Reshaping an antibody interface against the phosphatase KdsC

Our target is KdsC, the 3-deoxy-D-manno-octulosonate 8-phosphate phosphatase, here from Eubacteriales.

The target sequence is: MKKDFSNIKLFAMDVDGTLTDGKIYIGNDGEVMKAFNAKDGLGIKLLIKKGIVPIIITGRRSKIVTRRCEEIGITVLYQGVRDKADILKNVMAKYDCTPEQTVYIGDDMNDLSAMQTAGITFAPADCAAALLPYVDFVLTQKSGDAPVREAIDIILENRLTLSDYESI

The antibody Fv we start from is: VH: EVQLEESGPELVRPGTSVKISCKASGYIFTLQFMGWVKQRPGHGFEWIGDIRPADGTATNNEKFRGKAILTADTSSSTAYMQLSSLTSEDSAVYFCARGLWLSGKSSYWGQGTSVTVSS VL: DIVLTQAAFSNPVTLGASASISCRSSKSLQDILGINLLYWYLQKPGQSPQLLIYQASKRASGAPDRFSGSGSGTDFTLRISRVEAEDVGVYYCAQLAERPITFGGGTKLEIK

Modelled complex:
């Protein structure tokens, strides 16, 4: 296999259109709800167990995202981001990681700059067509239907045993 | 290692059809688009289209609509291109290429299939 | 469709000299972040094309470091420093800025 994922240390992801189906539920007082997939949550816990740092970089500010991160153990969270590439570069410098050790998964053109920064890029099956020239792998799962779990399973393919699942 | 192995040369008569195969190995077949490209001497390369093996969705260059039909068989990791109503204009070398539309950091092309249409 | 124009032949070069190959696009290949979706391929005699340069200036995996790409918008150049005998072949530019994907007509590199 030409691609070797054993050196991956950072797994950066968008929220809307990646961890969710991209629908935004807005009420008079702001955001009302987000729907996350439980399979993505399990996958992220497995990343953490294997020493890979999950990172959320989102342009929106959401207490719902903060709560979800606390629930599944994501400690690296950036909200209200205007320049995703700048944030990702700073995180890479903090963890002393190269692009080849950094995965980014996102779904639309606002992810483009971050995808140019990461060395390994994934997109859900229904990502924006204009994003395709910048994506290494197009996943079979659509946004909100656990595309993040699919990417994680690919990255961790040869590093999981049954006991990994029993402890989370 | 990634390998794309195309079917052998074809000598065919005008008005018939031919089906070219491209067997893929060394990567997850369903995570990459498979493209097809035509090369004729003096005409360079022409993009024919791409197929997404996961769901069989094909996007063809308008120039090749009705001429080329792209399919994929995920159980054998093989992509196919069928050319119909062959004329001398279809005599060319046909390449399959992984991920032409995706990030082009690496190039993975088949060896090419020569198609000769003669009366 | 975006038309890519190349001269059919480069000036012949001696081994070890440098060579330049030009590609002109009928439309800008630059995206909203300033990334140029222009690609350079080499087809050696009897072989499949191999990618040398992606996104106008980035060297593809396995491409020798004597190959470099430059340019933006509509005008692009592939430069080969210290030309070697194995560099003989036809060089094609290609664009992914919009469908359909299109290729230049190719430029043949000759060694004198």
């Amino acid at each position: 296999m030409k691609k070797d994922f054993s050196n991956i240390k950072l797994f950066a992801m968008d929220v809307d259109g990646t961890l969710t189906d991209g629908k935004i539920y807005i009420g008079n007082d702001g955001e009302v709800m987000k729907a996350f997939n439980a399979k993505d949550g399990l996958g992220i816990k497995l990343l953490i167990k294997k020493g890979i740092v999950p990172i959320i970089i989102t342009g929106r500010r959401s207490k719902i995202v903060t709560r979800r991160c606390e629930e599944i153990g994501i400690t690296v969270l950036y909200q209200g981001v205007r320049d995703k590439a700048d944030i990702l570069k700073n995180v890479m410098a903090k963890y002393d990681c190269t692009p080849e050790q950094t995965v980014y998964i996102g779904d639309d053109m606002n992810d483009l700059s971050a995808m140019q920064t990461a060395g390994i890029t994934f997109a859900p099956a229904d990502c924006a067509a204009a994003l395709l020239p910048y994506v290494d792998f197009v996943l079979t799962q659509k946004s909100g239907d656990a595309p993040v779990r699919e990417a994680i399973d690919i990255i961790l393919e040869n590093r999981l045993t049954l006991s990994d699942y029993e402890s989370i | 290692e990634v390998q794309l192995e195309e079917s052998g040369p074809e000598l065919v008569r005008p008005g018939t059809s031919v089906k070219i195969s491209c067997k893929a190995s060394g990567y997850i077949f369903t995570l990459q688009f498979m493209g097809w490209v035509k090369q004729r001497p003096g005409h360079g390369f022409e993009w024919i289209g791409d197929i997404r093996p996961a769901d069989g969705t094909a996007t063809n260059n308008e120039k090749f609509r009705g001429k080329a039909i792209l399919t994929a068989d995920t159980s054998s990791s093989t992509a196919y291109m069928q050319l119909s109503s062959l004329t001398s204009e279809d005599s060319a070398v046909y390449f399959c290429a992984r991920g032409l539309w995706l990030s082009g950091k690496s190039s993975y092309w088949g060896q090419g299939t020569s198609v000769t249409v003669s009366s | 469709d975006i038309v890519l124009t190349q001269a059919a032949f480069s000036n012949p070069v001696t081994l070890g000299a440098s060579a330049s190959i030009s590609c002109r696009s009928s439309k800008s290949l630059q995206d909203i972040l300033g990334i140029n979706l222009l690609y350079w391929y080499l087809q050696k005699p009897g072989q499949s094309p191999q990618l040398l340069i992606y996104q106008a200036s980035k060297r593809a995996s396995g491409a020798p470091d004597r190959f470099s790409g430059s340019g933006s918008g509509t005008d692009f150049t592939l430069r080969i420093s210290r030309v070697e005998a194995e560099d003989v072949g036809v060089y094609y530019c290609a664009q992914l800025a919009e469908r359909p994907i299109t290729f230049g007509g190719g430029t043949k590199l000759e060694i004198k």

Residues are numbered sequentially along each chain, without an antibody numbering scheme. The site centers on the target's stretch from Leu132 to Thr140, which runs from a helix through a loop into a strand. Around it lie a helix bearing Leu112 and Gln116, another bearing Ile154, and the target's N-terminus.

Every structure and outcome here is computed, with effects on binding judged from models of the complex and never measured. We compare each mutant with the baseline, meaning the best design so far.

We begin in CDR-H2 with heavy-chain Arg52Tyr, which is predicted to be very harmful. The arginine rests against the target's Ala125, and with tyrosine there the model cannot place the antibody with confidence. A rigid ring may be a poor substitute for a long, flexible, charged side chain, but we have no reliable new contacts to check this against.

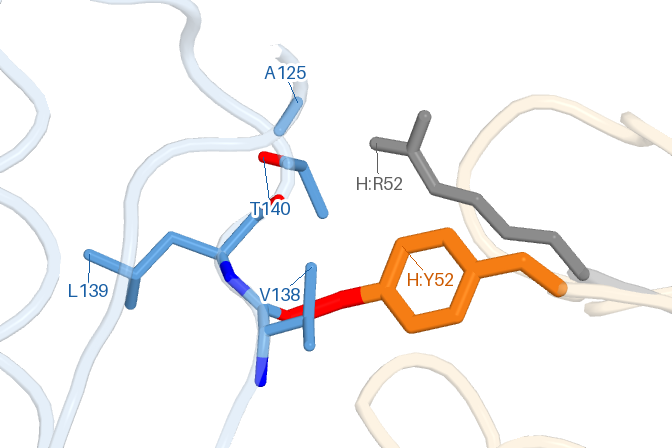
Heavy-chain Arg52Tyr beside target Ala125, Val138 and Leu139, with the old side chain gray, the new one orange and target residues blue. Dashes in these pictures mark polar contacts in a single prediction; a bond that most other predictions lack is treated as absent in the text.

The next mutant combines heavy-chain Lys105Leu with light-chain Leu96Asn, and it too is predicted to do great harm. Lys105, in CDR-H3, forms a salt bridge with the target's Asp136 and a hydrogen bond to the backbone of its Gly119, while light-chain Leu96 only grazes target Pro133. No dependable complex emerges. Leucine can make neither of the lysine's polar interactions, a plausible cause, although we cannot separate the two edits.

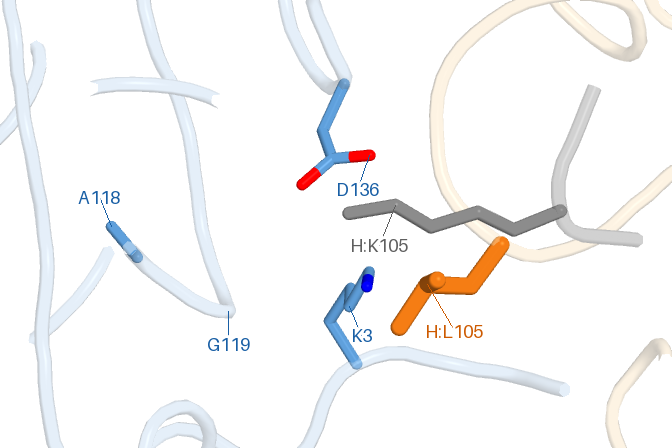
Heavy-chain Lys105Leu near target Gly119 and Asp136.

Now take heavy-chain Leu102Gly with light-chain Asp31Ile. The prediction is a very harmful change. In the baseline, Leu102 of CDR-H3 lies against the target's Leu132 and Val138, and Asp31 of CDR-L1 hydrogen-bonds to target Tyr134. The mutant's placement is again uncertain. Glycine removes a side chain and loosens the loop, and isoleucine removes a polar group, so either could be responsible.

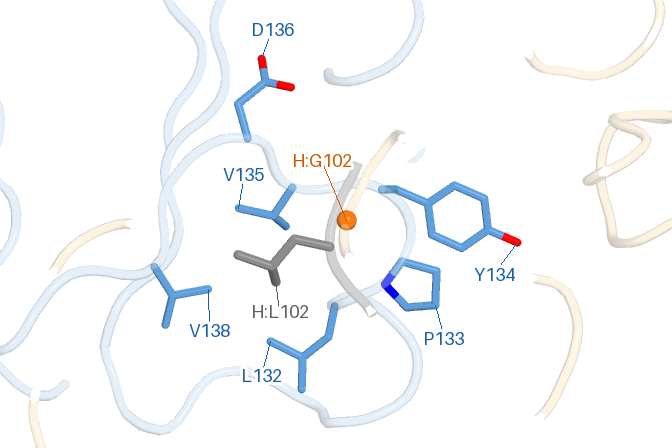
Heavy-chain Leu102Gly among target Leu132, Asp136 and Val138.

Light-chain Asp31Lys, on its own, is predicted to be very helpful. The hydrogen bond to target Tyr134 disappears, and the lysine only brushes that ring. The gains come elsewhere: light-chain Ile35 reaches target Leu112, light-chain Lys58 hydrogen-bonds to target Gln116, and heavy-chain Lys105 settles closer against target Asp136. Reversing the charge may let the neighboring loops sit better, and the original hydrogen bond appears dispensable. This mutant becomes the baseline.

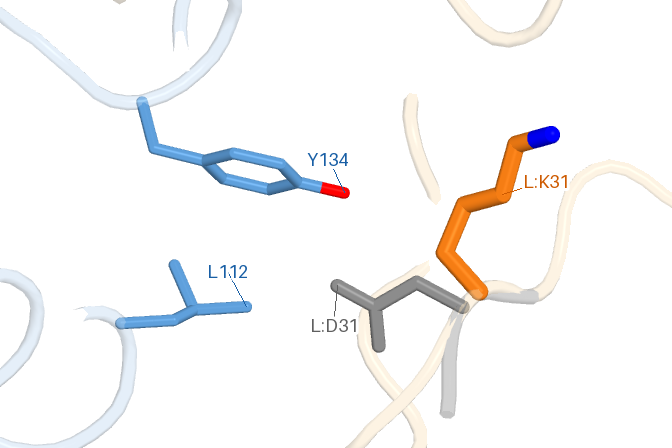
Light-chain Asp31Lys with target Leu112 and Tyr134.

On that baseline, heavy-chain Arg52Asn/Trp101Gln is predicted to be harmful. Arg52 now donates hydrogen bonds to the target backbone at Ala125 and Leu139, whereas the shorter asparagine makes no lasting contact. In CDR-H3, Trp101 leans on target Leu132, but glutamine only skims Leu132 and its neighbor Pro133. Heavy-chain Ala54 gains contact with target Thr140, while heavy-chain Ser103 loses its packing against target Val135. Lost reach and lost hydrophobic surface may both contribute.

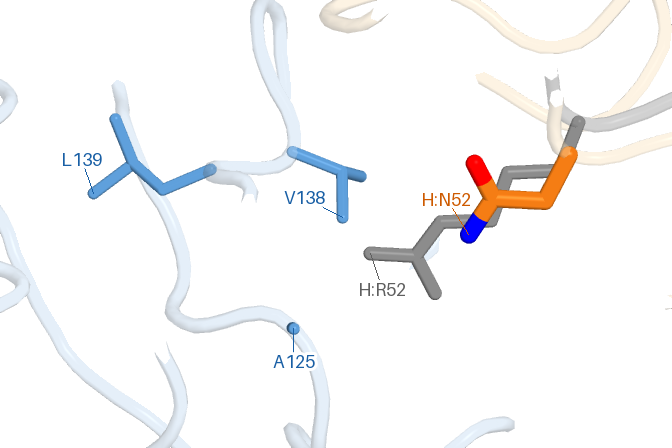
Heavy-chain Arg52Asn facing target Ala125, Val138 and Leu139.

We return to heavy-chain Arg52Tyr alone, now with light-chain Lys31 in place, and it is predicted to be harmful. This time we can inspect the complex. Tyrosine lies against target Val138 and hydrogen-bonds to its backbone, but the arginine's bonds to target Ala125 and Leu139 are gone. Heavy-chain Trp101 also slips off target Leu132, and heavy-chain Lys105 packs less against target Asp136. The ring seems to find its own contacts at the expense of the wider fit.

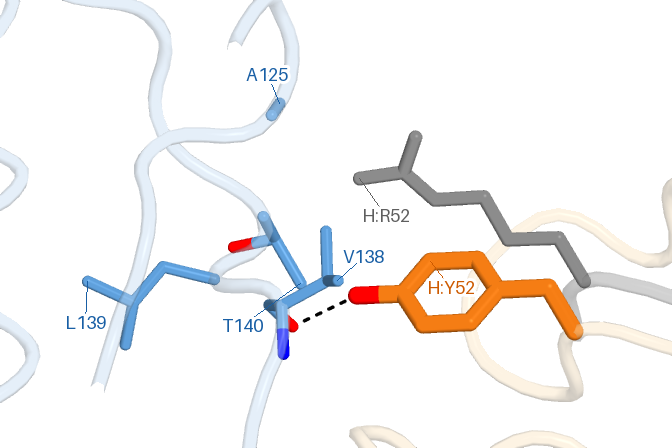
Heavy-chain Arg52Tyr alongside target Ala125, Val138, Leu139 and Thr140.

Pairing heavy-chain Leu102Asn with light-chain Ile32Pro is predicted to be helpful. Position 102 exchanges hydrophobic contact with the target's Leu132 and Val138 for a hydrogen bond to the backbone of its Asp136. Proline, like the isoleucine before it, hardly meets target Met109 and Leu112, and heavy-chain Ser103 and Lys105 give up some packing. The amide may suit the exposed backbone, or proline may stiffen CDR-L1 usefully. We cannot divide the credit, and both edits join the baseline.

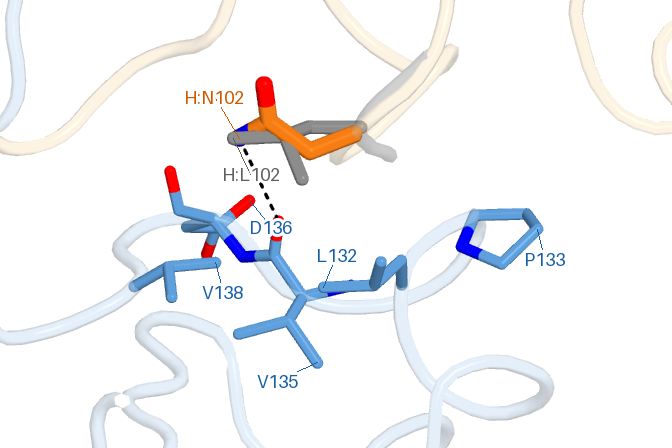
Heavy-chain Leu102Asn with target Leu132, Asp136 and Val138.

Next comes heavy-chain Leu31Phe/Arg52Gln, predicted to be harmful. Leu31, in CDR-H1, nestles among the target's Phe137, Leu139 and Ile154, and its backbone pairs with that of target Val138. Phenylalanine keeps all this and extends to target Thr140 and Glu150. Glutamine retains the hydrogen bond to target Ala125 but loses the one to Leu139. That loss may matter, or the larger ring may crowd the site. Either way, touching more residues does not guarantee a better design.

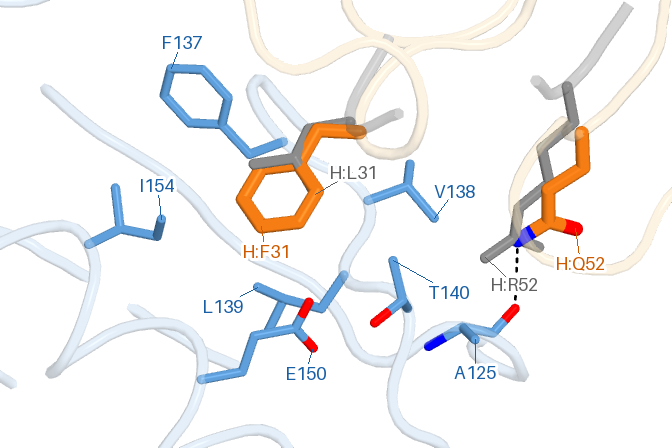
Heavy-chain Leu31Phe/Arg52Gln with target Ala125, Phe137, Leu139, Glu150 and Ile154.

Back in CDR-L1, light-chain Ile35Phe is predicted to be very harmful. Isoleucine fits against the target's Leu112, Gln116 and Tyr134, while phenylalanine keeps Gln116 and Tyr134 but loses Leu112. Both side chains are hydrophobic, so shape is the likely issue: a compact, branched residue seems to fill this space in a way a flat ring cannot.

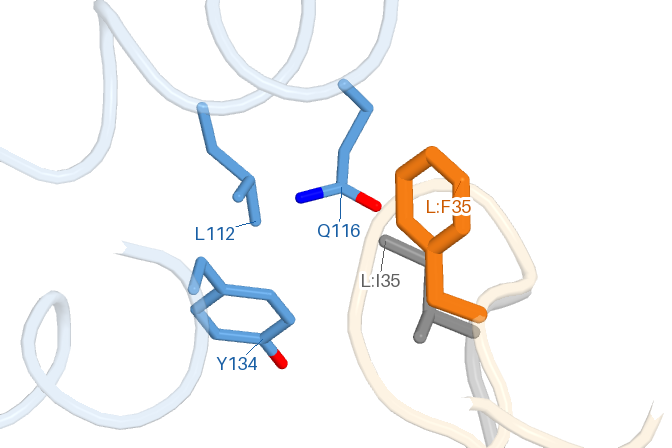
Light-chain Ile35Phe among target Leu112, Gln116 and Tyr134.

For heavy-chain Arg52Thr with light-chain Leu37Phe, the predicted effect is also very harmful. The baseline has Arg52 bonded to the target backbone and light-chain Leu37 seated against target Pro133 and Tyr134. The mutant yields no trustworthy arrangement. Threonine is probably too short to replace the arginine, and phenylalanine may be too bulky for the leucine's place, but neither is tested alone.

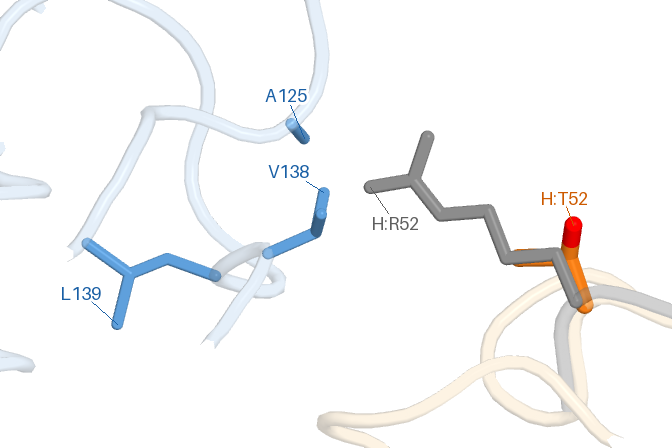
Heavy-chain Arg52Thr, overlaid on the baseline's pose, near target Ala125, Val138 and Leu139.

Heavy-chain Phe33Val, in CDR-H1, is predicted to be harmful. The phenylalanine spans the target's Leu132 and Val138, and valine holds no stable contact with the target at all. Here a large side chain appears necessary simply to reach the hydrophobic surface.

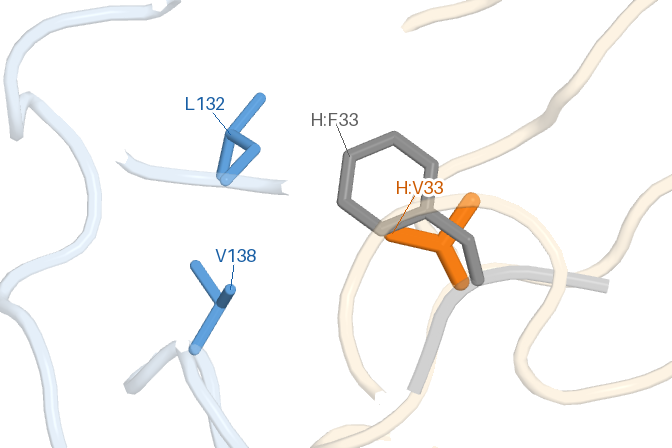
Heavy-chain Phe33Val opposite target Leu132 and Val138.

With heavy-chain Thr30Ile/Ser106Gly, we get a change predicted to be harmless, though no improvement. Thr30 sits at the fringe of the target's Val138 and Thr140, and isoleucine makes firmer contact with Thr140. Heavy-chain position 106 stays clear of the target either way. The extra packing at the rim seems to be worth little, and we keep the baseline.

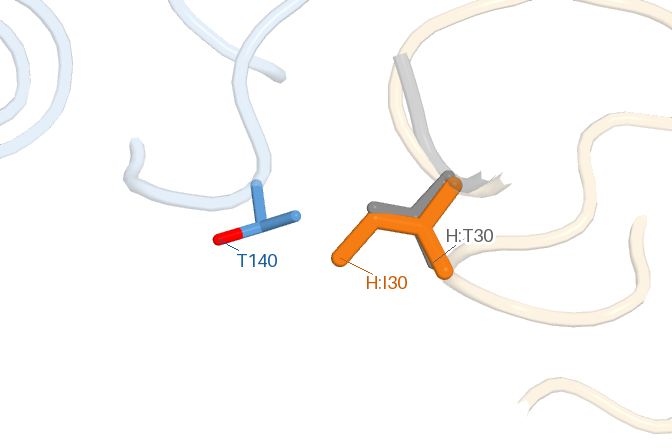
Heavy-chain Thr30Ile next to target Thr140.

Light-chain Leu96Val, in CDR-L3, is likewise predicted to be harmless. Both side chains only graze target Pro133, and a new contact between heavy-chain Val2 and target Met1 brings no evident benefit. This peripheral position appears to tolerate a smaller hydrophobic residue. The edit is not carried forward.

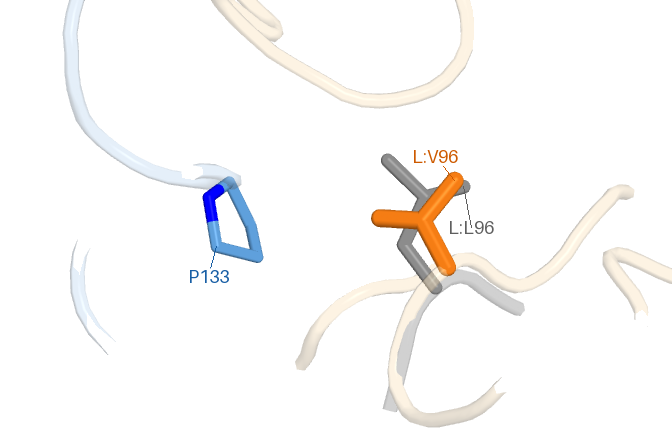
Light-chain Leu96Val near target Pro133.

Consider now heavy-chain Ile28Tyr/Arg98Phe, which is predicted to be helpful. Ile28, in CDR-H1, touches the target's Ile154, whereas tyrosine lies against its Phe5 and Phe137. Aromatic rings pack well together, which offers a natural explanation. Position 98, at the base of CDR-H3, has no persistent target contact before or after, but it could influence the loop's shape, so tyrosine cannot take sole credit. Both edits enter the baseline.

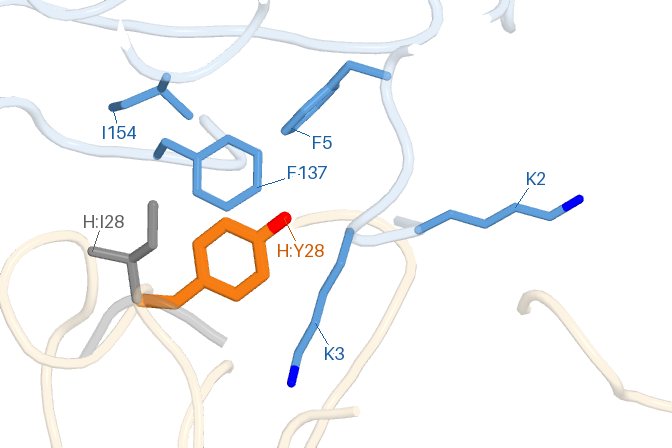
Heavy-chain Ile28Tyr with target Phe5, Phe137 and Ile154.

From there, heavy-chain Tyr28Arg/Arg52Tyr is predicted to be very harmful. Arginine at 28 keeps contact with target Phe137 but loses Phe5, and it brings a positive charge near the target's Lys2 and Lys3. In this baseline, Arg52 lies against target Val138 and hydrogen-bonds to the backbone of Leu139. Tyrosine preserves both interactions and adds a bond to the Val138 backbone, while heavy-chain Phe98 and Tyr108 pick up target Met1. The contacts alone hardly explain so large a setback, though tyrosine at 52 has fared poorly before.

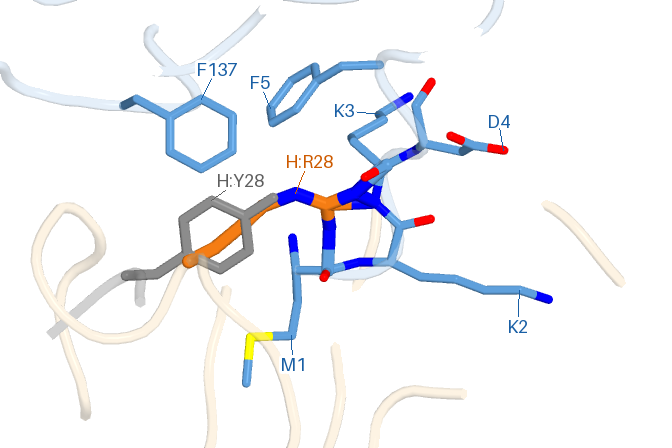
Heavy-chain Tyr28Arg near target Lys2, Lys3, Phe5 and Phe137.

Heavy-chain Ala54Val together with light-chain Pro32Met is predicted to be harmful. Valine, in CDR-H2, presses against target Thr140, which alanine only approaches. Methionine stays as marginal to target Met109 and Leu112 as proline is. The contacts show no clear cause, but valine could crowd the edge of the site, or CDR-L1 could miss the proline's rigidity.

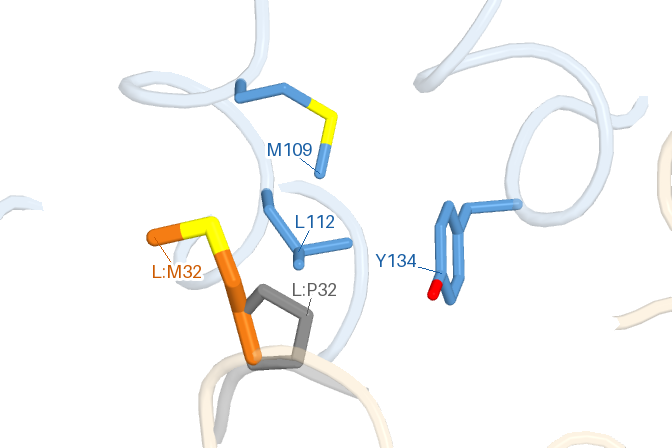
Light-chain Pro32Met beside target Met109, Leu112 and Tyr134.

The best design overall therefore carries heavy-chain Ile28Tyr/Arg98Phe/Leu102Asn and light-chain Asp31Lys/Ile32Pro. It is predicted to be a large improvement on the start, and its interface is modelled with confidence.

Its sequence is: VH: EVQLEESGPELVRPGTSVKISCKASGYYFTLQFMGWVKQRPGHGFEWIGDIRPADGTATNNEKFRGKAILTADTSSSTAYMQLSSLTSEDSAVYFCAFGLWNSGKSSYWGQGTSVTVSS VL: DIVLTQAAFSNPVTLGASASISCRSSKSLQKPLGINLLYWYLQKPGQSPQLLIYQASKRASGAPDRFSGSGSGTDFTLRISRVEAEDVGVYYCAQLAERPITFGGGTKLEIK

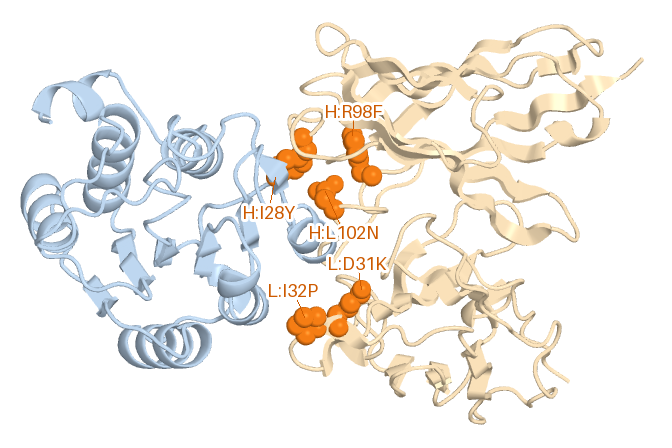
The whole final complex, with the target pale blue, the antibody pale orange and the side chains that differ from the start as orange spheres.

So what does this target want from a binder? The predictions favor hydrophobic side chains matched in shape to each patch. Heavy-chain Tyr28 and Leu31 cover the region around target Phe137, while the large rings of heavy-chain Phe33 and Trp101 meet target Leu132 and Pro133. Branched aliphatic residues at light-chain 33, 35 and 37 cover the surface from target Leu112 to Tyr134.

They also favor polar side chains that reach the target's backbone: heavy-chain Arg52 to Leu139, Gln32 and Asn102 to Asp136, and Lys105 to Gly119. Light-chain Gln55 and Lys58 hydrogen-bond to target Gln116. Lysine over aspartate at light-chain 31 is the clearest single gain, while the other retained edits are supported only as pairs.

The predictions argue most directly against a ring at light-chain 35, a small residue at heavy-chain 33 and tyrosine at heavy-chain 52, where no mutant lacking the arginine matches its baseline. Extra bulk near target Thr140 shows no predicted benefit. What they favor is a good fit across the whole site, which added contacts alone do not ensure.